Nanobody recognition of an aromatic loop in a YcfA family protein

A phenylalanine, flanked by a proline and a tryptophan in a surface loop, stands at the centre of the site considered here. It belongs to the target, a YcfA family protein from the unclassified Parcubacteria group, and the binder is a nanobody. All structures and effects on binding described below come from computation, and none has been measured.

Target sequence: MGEYANVKIKKLLNFIKRLVSHNKDLQLVQGGRHNYLVKYPFWSRPFPIPFKQRIVSKFIVKDLKEALVKDNICTEEEFDNEFK

Starting nanobody: QVQLQESGGGLVQAGGSLRLSCAASGRTSNIDKMGWFRQAPGKEREFVATINWSRTEIYYTDSVKGRFTISRDNAKNTVYLQMNSLKPDDTAVYYCAALEAPPPGSNSYRGVDYWGQGTQVTVSS

Predicted structure:
């Protein structure tokens, strides 16, 4: 079974926007012509999310989940209820 | 492979000061960012402050700006949080956190790699 194989960019961005509304240290900004950047002060660098494709790569989704959960920005359950 | 040990917590009256320390031991050579989170009773753990290895990137959450100062002593692998003008709302368990630098060429983005056990700070009115 392919975890997170069908995650739509609109749904992912809407979820991130909800997190931003509840966590003032989290930011979502446009980083370039084809990327949003998710920023958090404790991350090593901003996390790029490409938005040219309607479906986000499962590897990008998994990496974003790990980053959000490790810093308690959201729980694994919250993320998985949205995208599994 | 890395252990974080906090110290300096305790009970203090509002308006007072405390200085937290967090010493890193073990395989510390790849640690870049260190910082502090806190968790008040019944609330989610929240970010407080971070400082990178070169001490050129320092960030504070809005509620502590101007009152808290983060610093580090790289020779001792220790990060400090100087907490001034303490308020009852600052009461929490304070956790030290550390993040390793990503491997060269990696596209992986990293959250906290190591957590301390926490130190209680209680601010009475």
């Amino acid at each position: 079974m392919g975890e997170y194989a069908n995650v739509k960019i609109k749904k992912l961005l809407n979820f991130i926007k909800r997190l931003v509304s509840h966590n003032k240290d989290l930011q979502l900004v446009q980083g370039g012509r084809h990327n949003y950047l998710v920023k958090y002060p404790f991350w090593s660098r901003p996390f790029p999310i490409p938005f040219k494709q309607r479906i986000v790569s499962k590897f990008i989704v998994k990496d974003l989940k790990e980053a959000l959960v490790k810093d308690n920005i959201c729980t694994e359950e919250e993320f998985d209820n949205e995208f599994k | 492979q890395v252990q974080l040990q906090e110290s300096g917590g305790g009970l203090v009256q509002a308006g007072g000061s405390l200085r937290l320390s967090c010493a890193a031991s073990g395989r510390t050579s790849n640690i870049d960012k260190m910082g502090w989170f806190r968790q008040a009773p019944g609330k989610e753990r929240e970010f407080v402050a971070t400082i990178n290895w070169s001490r050129t990137e320092i960030y504070y959450t809005d509620s502590v700006k101007g009152r808290f100062t983060i610093s580090r002593d790289n020779a001792k692998n220790t990060v400090y949080l100087q907490m001034n003008s303490l308020k009852p709302d600052d009461t929490a368990v304070y956790y030290c956190a550390a993040l390793e630098a990503p491997p060269p060429g990696s596209n992986s983005y990293r959250g906290v790699d190591y957590w301390g056990q926490g130190t209680q700070v209680t601010v009475s009115s």

Residues are numbered sequentially along each chain, without an antibody numbering scheme. In the starting model, target F42 is surrounded by binder K33, F37, T50, A97, L99 and V112. On one flank, binder Y59 and T61 hydrogen-bond to target D25, while CDR3 reaches target S44 to P48 and the helical residues K70 and D71. Every mutant is made from the running best, initially this nanobody, and is compared with it.

With N107W in CDR3, predicted affinity falls. The asparagine only grazes target R45, and the much larger tryptophan does no more. Elsewhere, binder F47 gains packing against target Y40 while binder V112 loses its packing against target D71. The ring appears to shift the interface without finding a surface of its own.

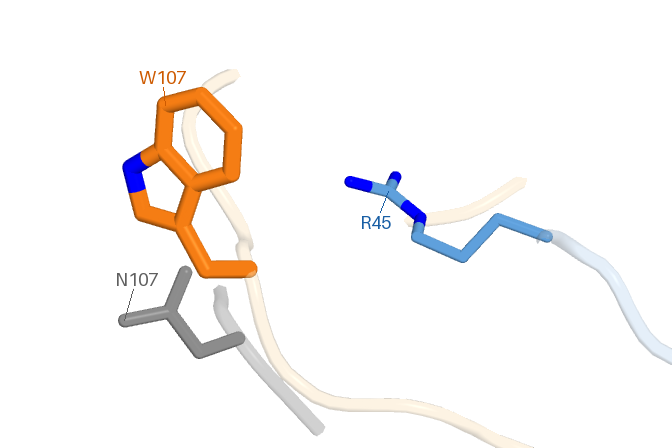
N107W beside target R45, with the old side chain in gray, the new one in orange and the target in blue. Here and below, any dashes link polar atoms that lie close in one sampled model; the description keeps to bonds found in a majority of the models.

The neighbouring mutation S108D lowers predicted affinity. The serine lies at the fringe of target R45, and the aspartate stays marginal to target S44 and R45. No salt bridge forms with the arginine, so the new charge may lose some hydration without compensation.

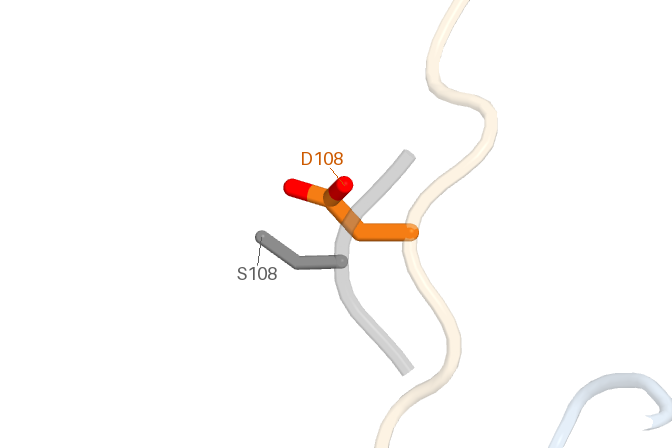
S108D, with no target residue near enough to be drawn.

When Y59A in CDR2 is combined with A98P in CDR3, predicted affinity falls sharply. The tyrosine hydrogen-bonds to target D25 and rests on target P41, whereas the alanine just brushes target F42. The mutant cannot be placed reliably, so its contacts are unknown. Losing the ring and hydroxyl could be responsible, as could a proline constraining the backbone between binder A97 and L99.

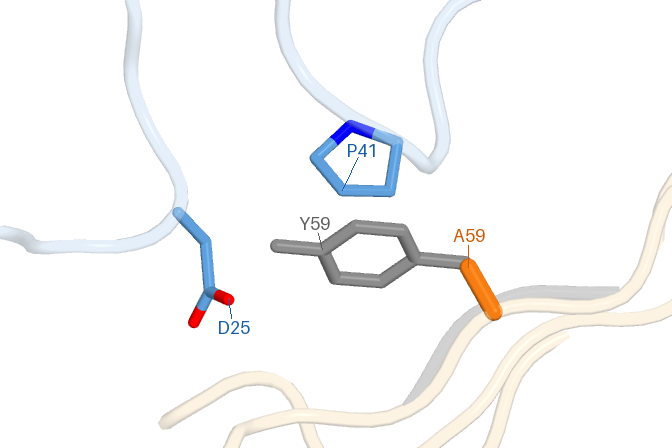
Y59A with target D25 and P41, the mutant superposed on the earlier design's pose.

K33F with G111Q produces a large fall in predicted affinity. Binder K33, in CDR1, hydrogen-bonds to the backbone of target P41 and W43 and lies against F42. Binder G111, in CDR3, sits at the edge of target W43, A67, K70 and D71. No dependable binding geometry emerges for the mutant. Phenylalanine cannot donate the lysine's hydrogen bonds, and glutamine may crowd the target helix, but this pair does not separate the effects.

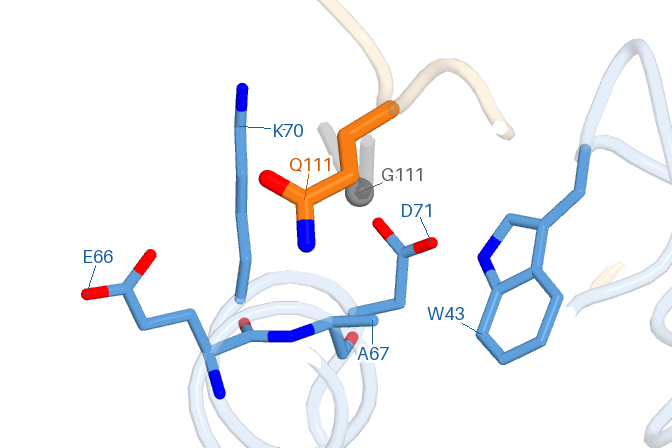
G111Q among target W43, E66, A67, K70 and D71.

D113E leaves predicted affinity essentially unchanged. The CDR3 aspartate forms a salt bridge with target K70, whereas the longer glutamate finds no steady partner. Meanwhile the backbone of binder R110 gains hydrogen bonding to target S44, and binder L99 loses its packing on target W43. Either these changes offset one another or the salt bridge contributes little. The mutation is not retained.

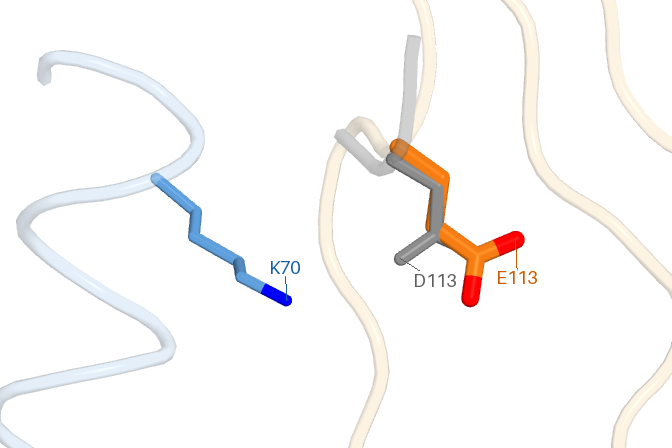
D113E near target K70.

For the mutant carrying T50I and N107S, predicted affinity falls. Binder T50, in CDR2, lies against target P41 and F42, while binder N107 is peripheral to target R45. The mutant's placement is uncertain. Isoleucine may be too bulky beside the target loop, although a cost from the serine cannot be excluded.

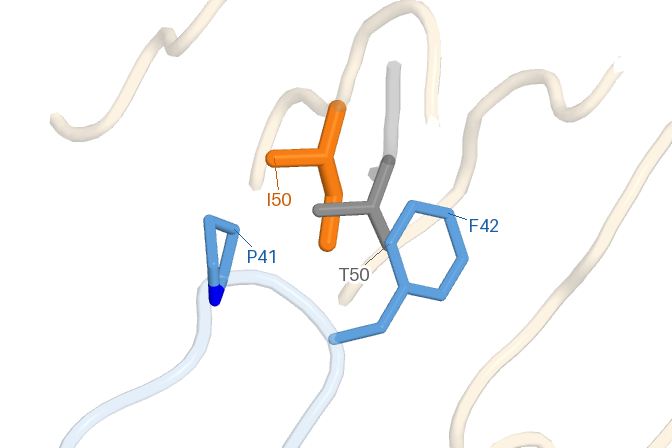
T50I beside target P41 and F42.

Y109E in CDR3 reduces predicted affinity. The tyrosine spreads across target R45, P46, F47 and P48, and with glutamate the model no longer settles on a credible complex. Despite the arginine, much of this patch is nonpolar, and it probably suits a broad ring better than a carboxylate.

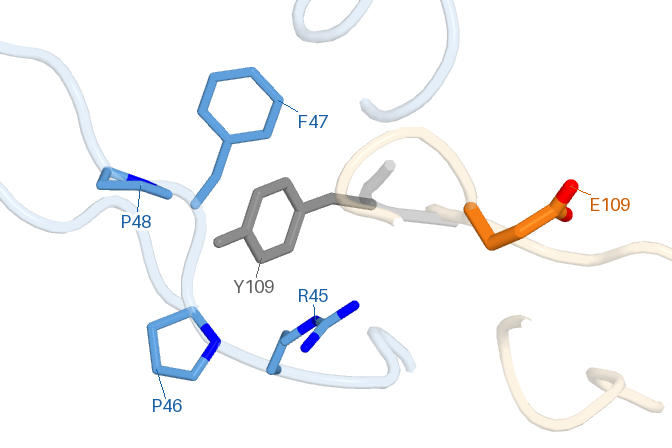
Y109E with target R45, P46, F47 and P48, the mutant superposed on the earlier design's pose.

Predicted affinity falls with Y59Q. The hydrogen bond to target D25 disappears, packing on target P41 dwindles to a glancing contact, and binder L99 loses its packing on target W43. Although glutamine can donate hydrogen bonds, it seems a poor substitute for a rigid ring that covers the proline while presenting a hydroxyl to the aspartate.

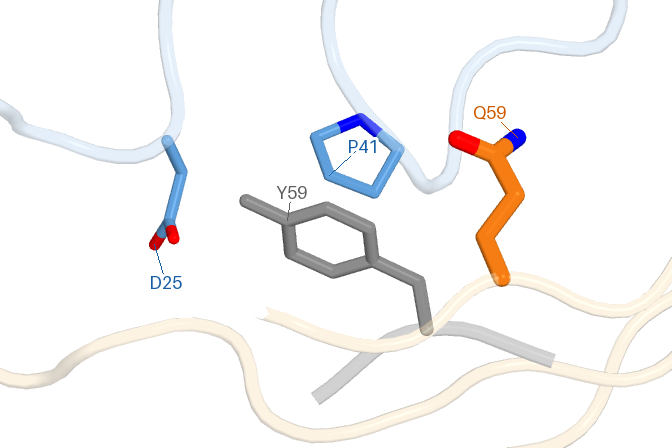
Y59Q beside target D25 and P41.

Together, K33R and S106A lower predicted affinity. The lysine bonds to the backbone of target P41 and W43, and the CDR3 serine bonds through its own backbone to target R45. The mutant is too uncertainly positioned for contacts to be assigned. Since alanine could in principle keep a backbone bond, the bulkier arginine is the likelier cause, though it is not tested alone.

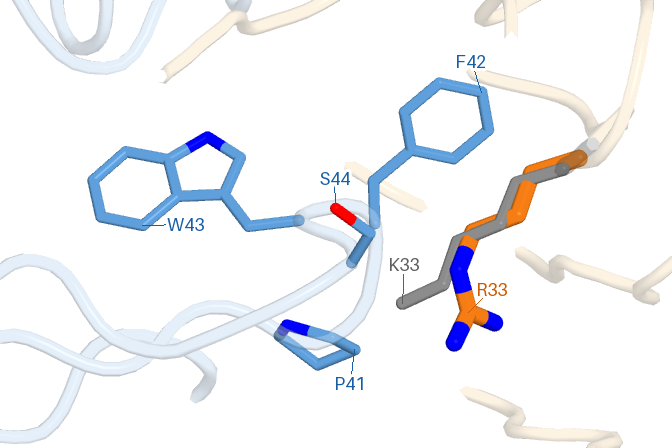
K33R with target P41, F42, W43 and S44.

With Y109G and R110Y in CDR3, predicted affinity rises. Binder position 109 gives up its packing on target R45 to P48, and the glycine instead hydrogen-bonds through its backbone to target S44. At binder position 110, an arginine that only skims target F42, W43 and S44 becomes a tyrosine that packs against target W43, R45, P46, F47 and A67 and hydrogen-bonds to the P46 backbone. The backbone of binder S108 also gains a bond to target R45, although binder V112 loses packing on target D71.

In effect, the aromatic ring moves one position along CDR3, to a place where it reaches both loop and helix of the target. Glycine may supply the flexibility that allows this, but the gain can be credited only to the pair. Both mutations are carried forward in the new running best.

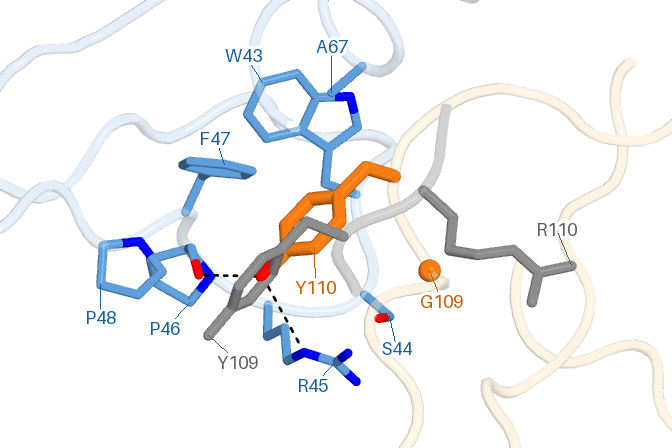
Y109G and R110Y with target W43, S44, R45, P46, F47, P48 and A67.

On this background, Y59D with V112F sends predicted affinity steeply down. In the running best, binder Y59 rests on target P41, and binder V112 in CDR3 lies against target F42 while its backbone bonds to target D71. The mutant yields no trustworthy arrangement. Aspartate removes the ring and could be repelled by target D25, and phenylalanine may overfill the valine's space. Either or both could account for the loss.

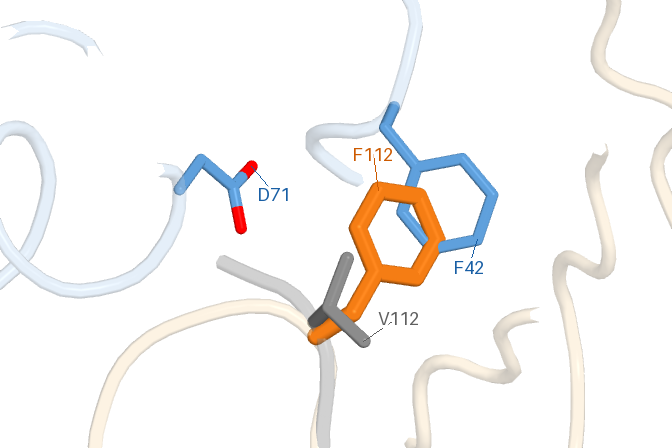
V112F with target F42 and D71, the mutant superposed on the earlier design's pose.

G35A in CDR1 raises predicted affinity. Glycine scarcely reaches target F42, whereas the alanine packs against it. Binder G109 loses some of its hydrogen bonding to target S44 but keeps the backbone-to-backbone link. The added methyl group probably fills a small gap in the pocket around the target's ring, with no polar group to desolvate. G35A joins Y109G and R110Y in the running best.

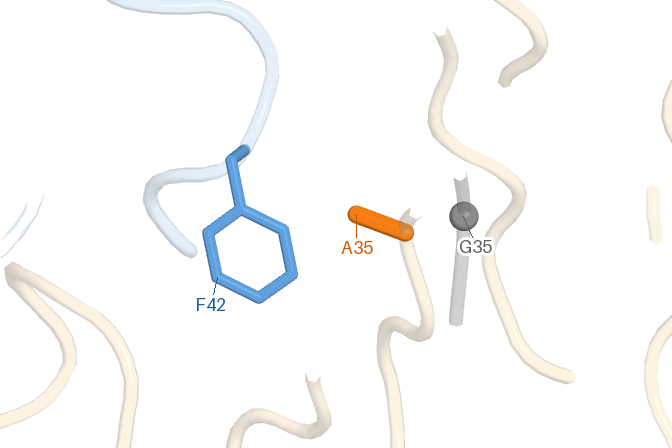
G35A beside target F42.

Under G111T, predicted affinity falls markedly. The glycine makes only slight contact with target W43, A67, K70 and D71, yet the threonine mutant cannot be docked with confidence. As may also be true of the earlier glutamine, there could be no room for a side chain, or CDR3 could need a backbone conformation that favors glycine. Sparse contacts do not mean that a position is free to vary.

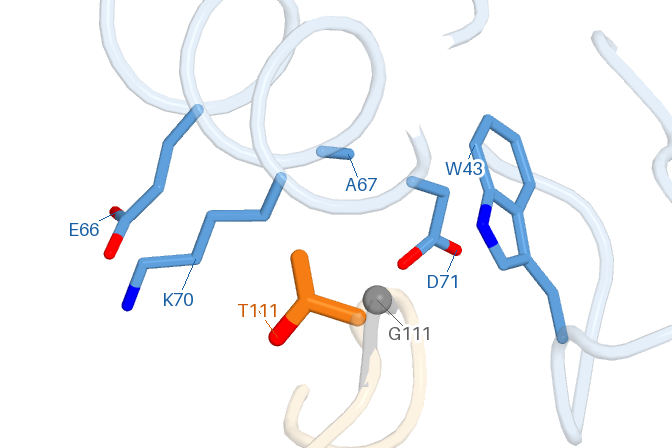
G111T among target W43, E66, A67, K70 and D71.

K33F, now made alone, causes a steep fall in predicted affinity. The lysine bonds to the backbone of target P41 and W43 and lies along F42 and W43, while the phenylalanine mutant has no well-defined placement. This mutation is therefore damaging without G111Q, at least on the present background. Lysine probably fits because its aliphatic stem meets the rings while its amino group satisfies backbone carbonyls.

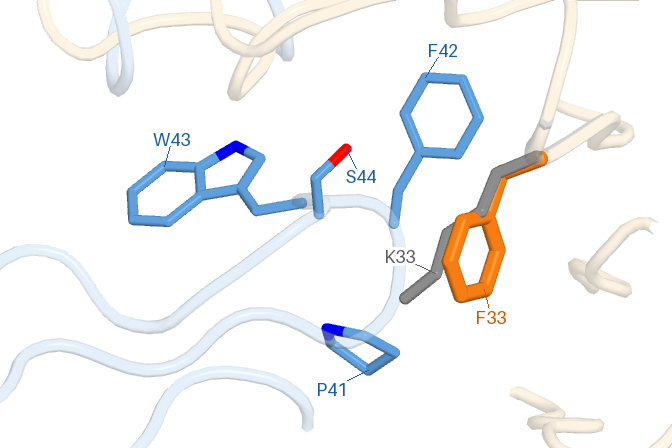
K33F with target P41, F42, W43 and S44, the mutant superposed on the earlier design's pose.

Pairing T50L with L99Q lowers predicted affinity greatly. Leucine at binder position 50 keeps the threonine's contacts with target P41 and F42. Glutamine at binder position 99 still meets target F42 and adds a hydrogen bond to its backbone, but loses the leucine's packing on target W43. Binder F37 and A97 also cease to pack against target F42, as does binder F47 against target Y40. One or both mutations appear to loosen the pocket, at a cost that the new hydrogen bond does not repay.

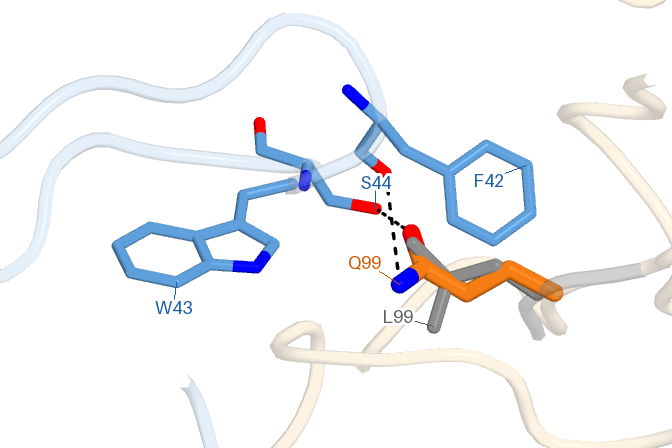
L99Q with target F42, W43 and S44.

The CDR3 mutations E100G and D113R bring a large fall in predicted affinity. Binder position 100 is marginal to target S44 before and after. Binder D113 only grazes target K70 in the running best, and the arginine holds no stable contact. Packing is lost elsewhere, between binder F47 and target Y40, binder T50 and target F42, and binder P102 and target S44. The local contacts explain little, although repulsion from target K70 or a more mobile CDR3 might disturb the wider interface.

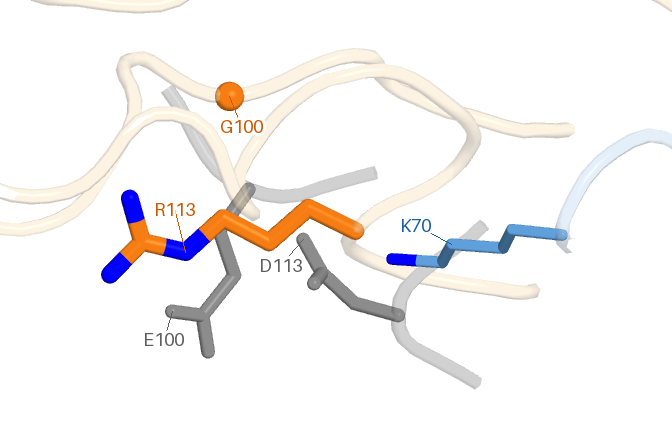
D113R and E100G, shown with target K70.

The best design overall carries G35A, Y109G and R110Y. Its predicted affinity is far higher than that of the starting nanobody, and its interface is modelled with moderate confidence.

Final nanobody: QVQLQESGGGLVQAGGSLRLSCAASGRTSNIDKMAWFRQAPGKEREFVATINWSRTEIYYTDSVKGRFTISRDNAKNTVYLQMNSLKPDDTAVYYCAALEAPPPGSNSGYGVDYWGQGTQVTVSS

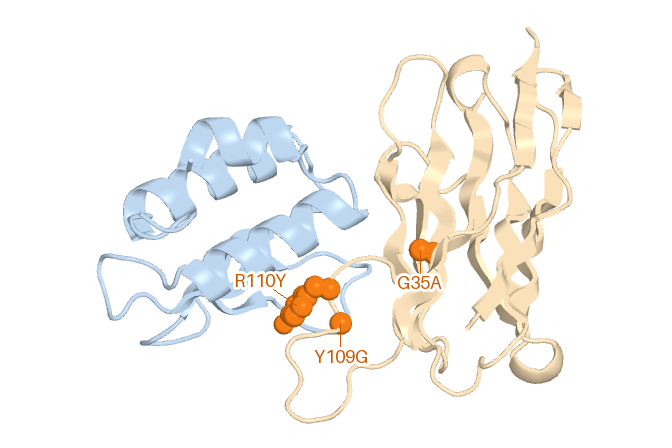
The whole final complex, with the target in pale blue, the binder in pale orange and the side chains that differ from the start as orange spheres.

The predictions favor a binder that encloses target F42 in a snug, largely nonpolar pocket, formed here by binder A35, F37, T50, A97, L99 and V112, with a lysine at position 33 bonding to the target loop's backbone. On one flank they favor tyrosine at binder position 59, which with framework F47 and T61 covers the region of target D25 and P41. On the other they favor binder G109 together with Y110, whose ring lies against target W43, R45, P46, F47 and A67 while the CDR3 backbone bonds to target S44, R45 and D71.

Binder position 111 is best left as glycine in these models, and position 113 accepts aspartate or glutamate. The predictions disfavor phenylalanine at 33, loss of the ring at 59, tryptophan at 107, and acidic residues at 108 or 109 despite the nearby target arginine. Larger residues at 50 or 112, proline at 98, glutamine at 99, glycine at 100 and arginine at 33 or 113 are also suspect, though only from paired mutations. Around target F42, the one addition of bulk that raises predicted affinity is as small as a methyl group.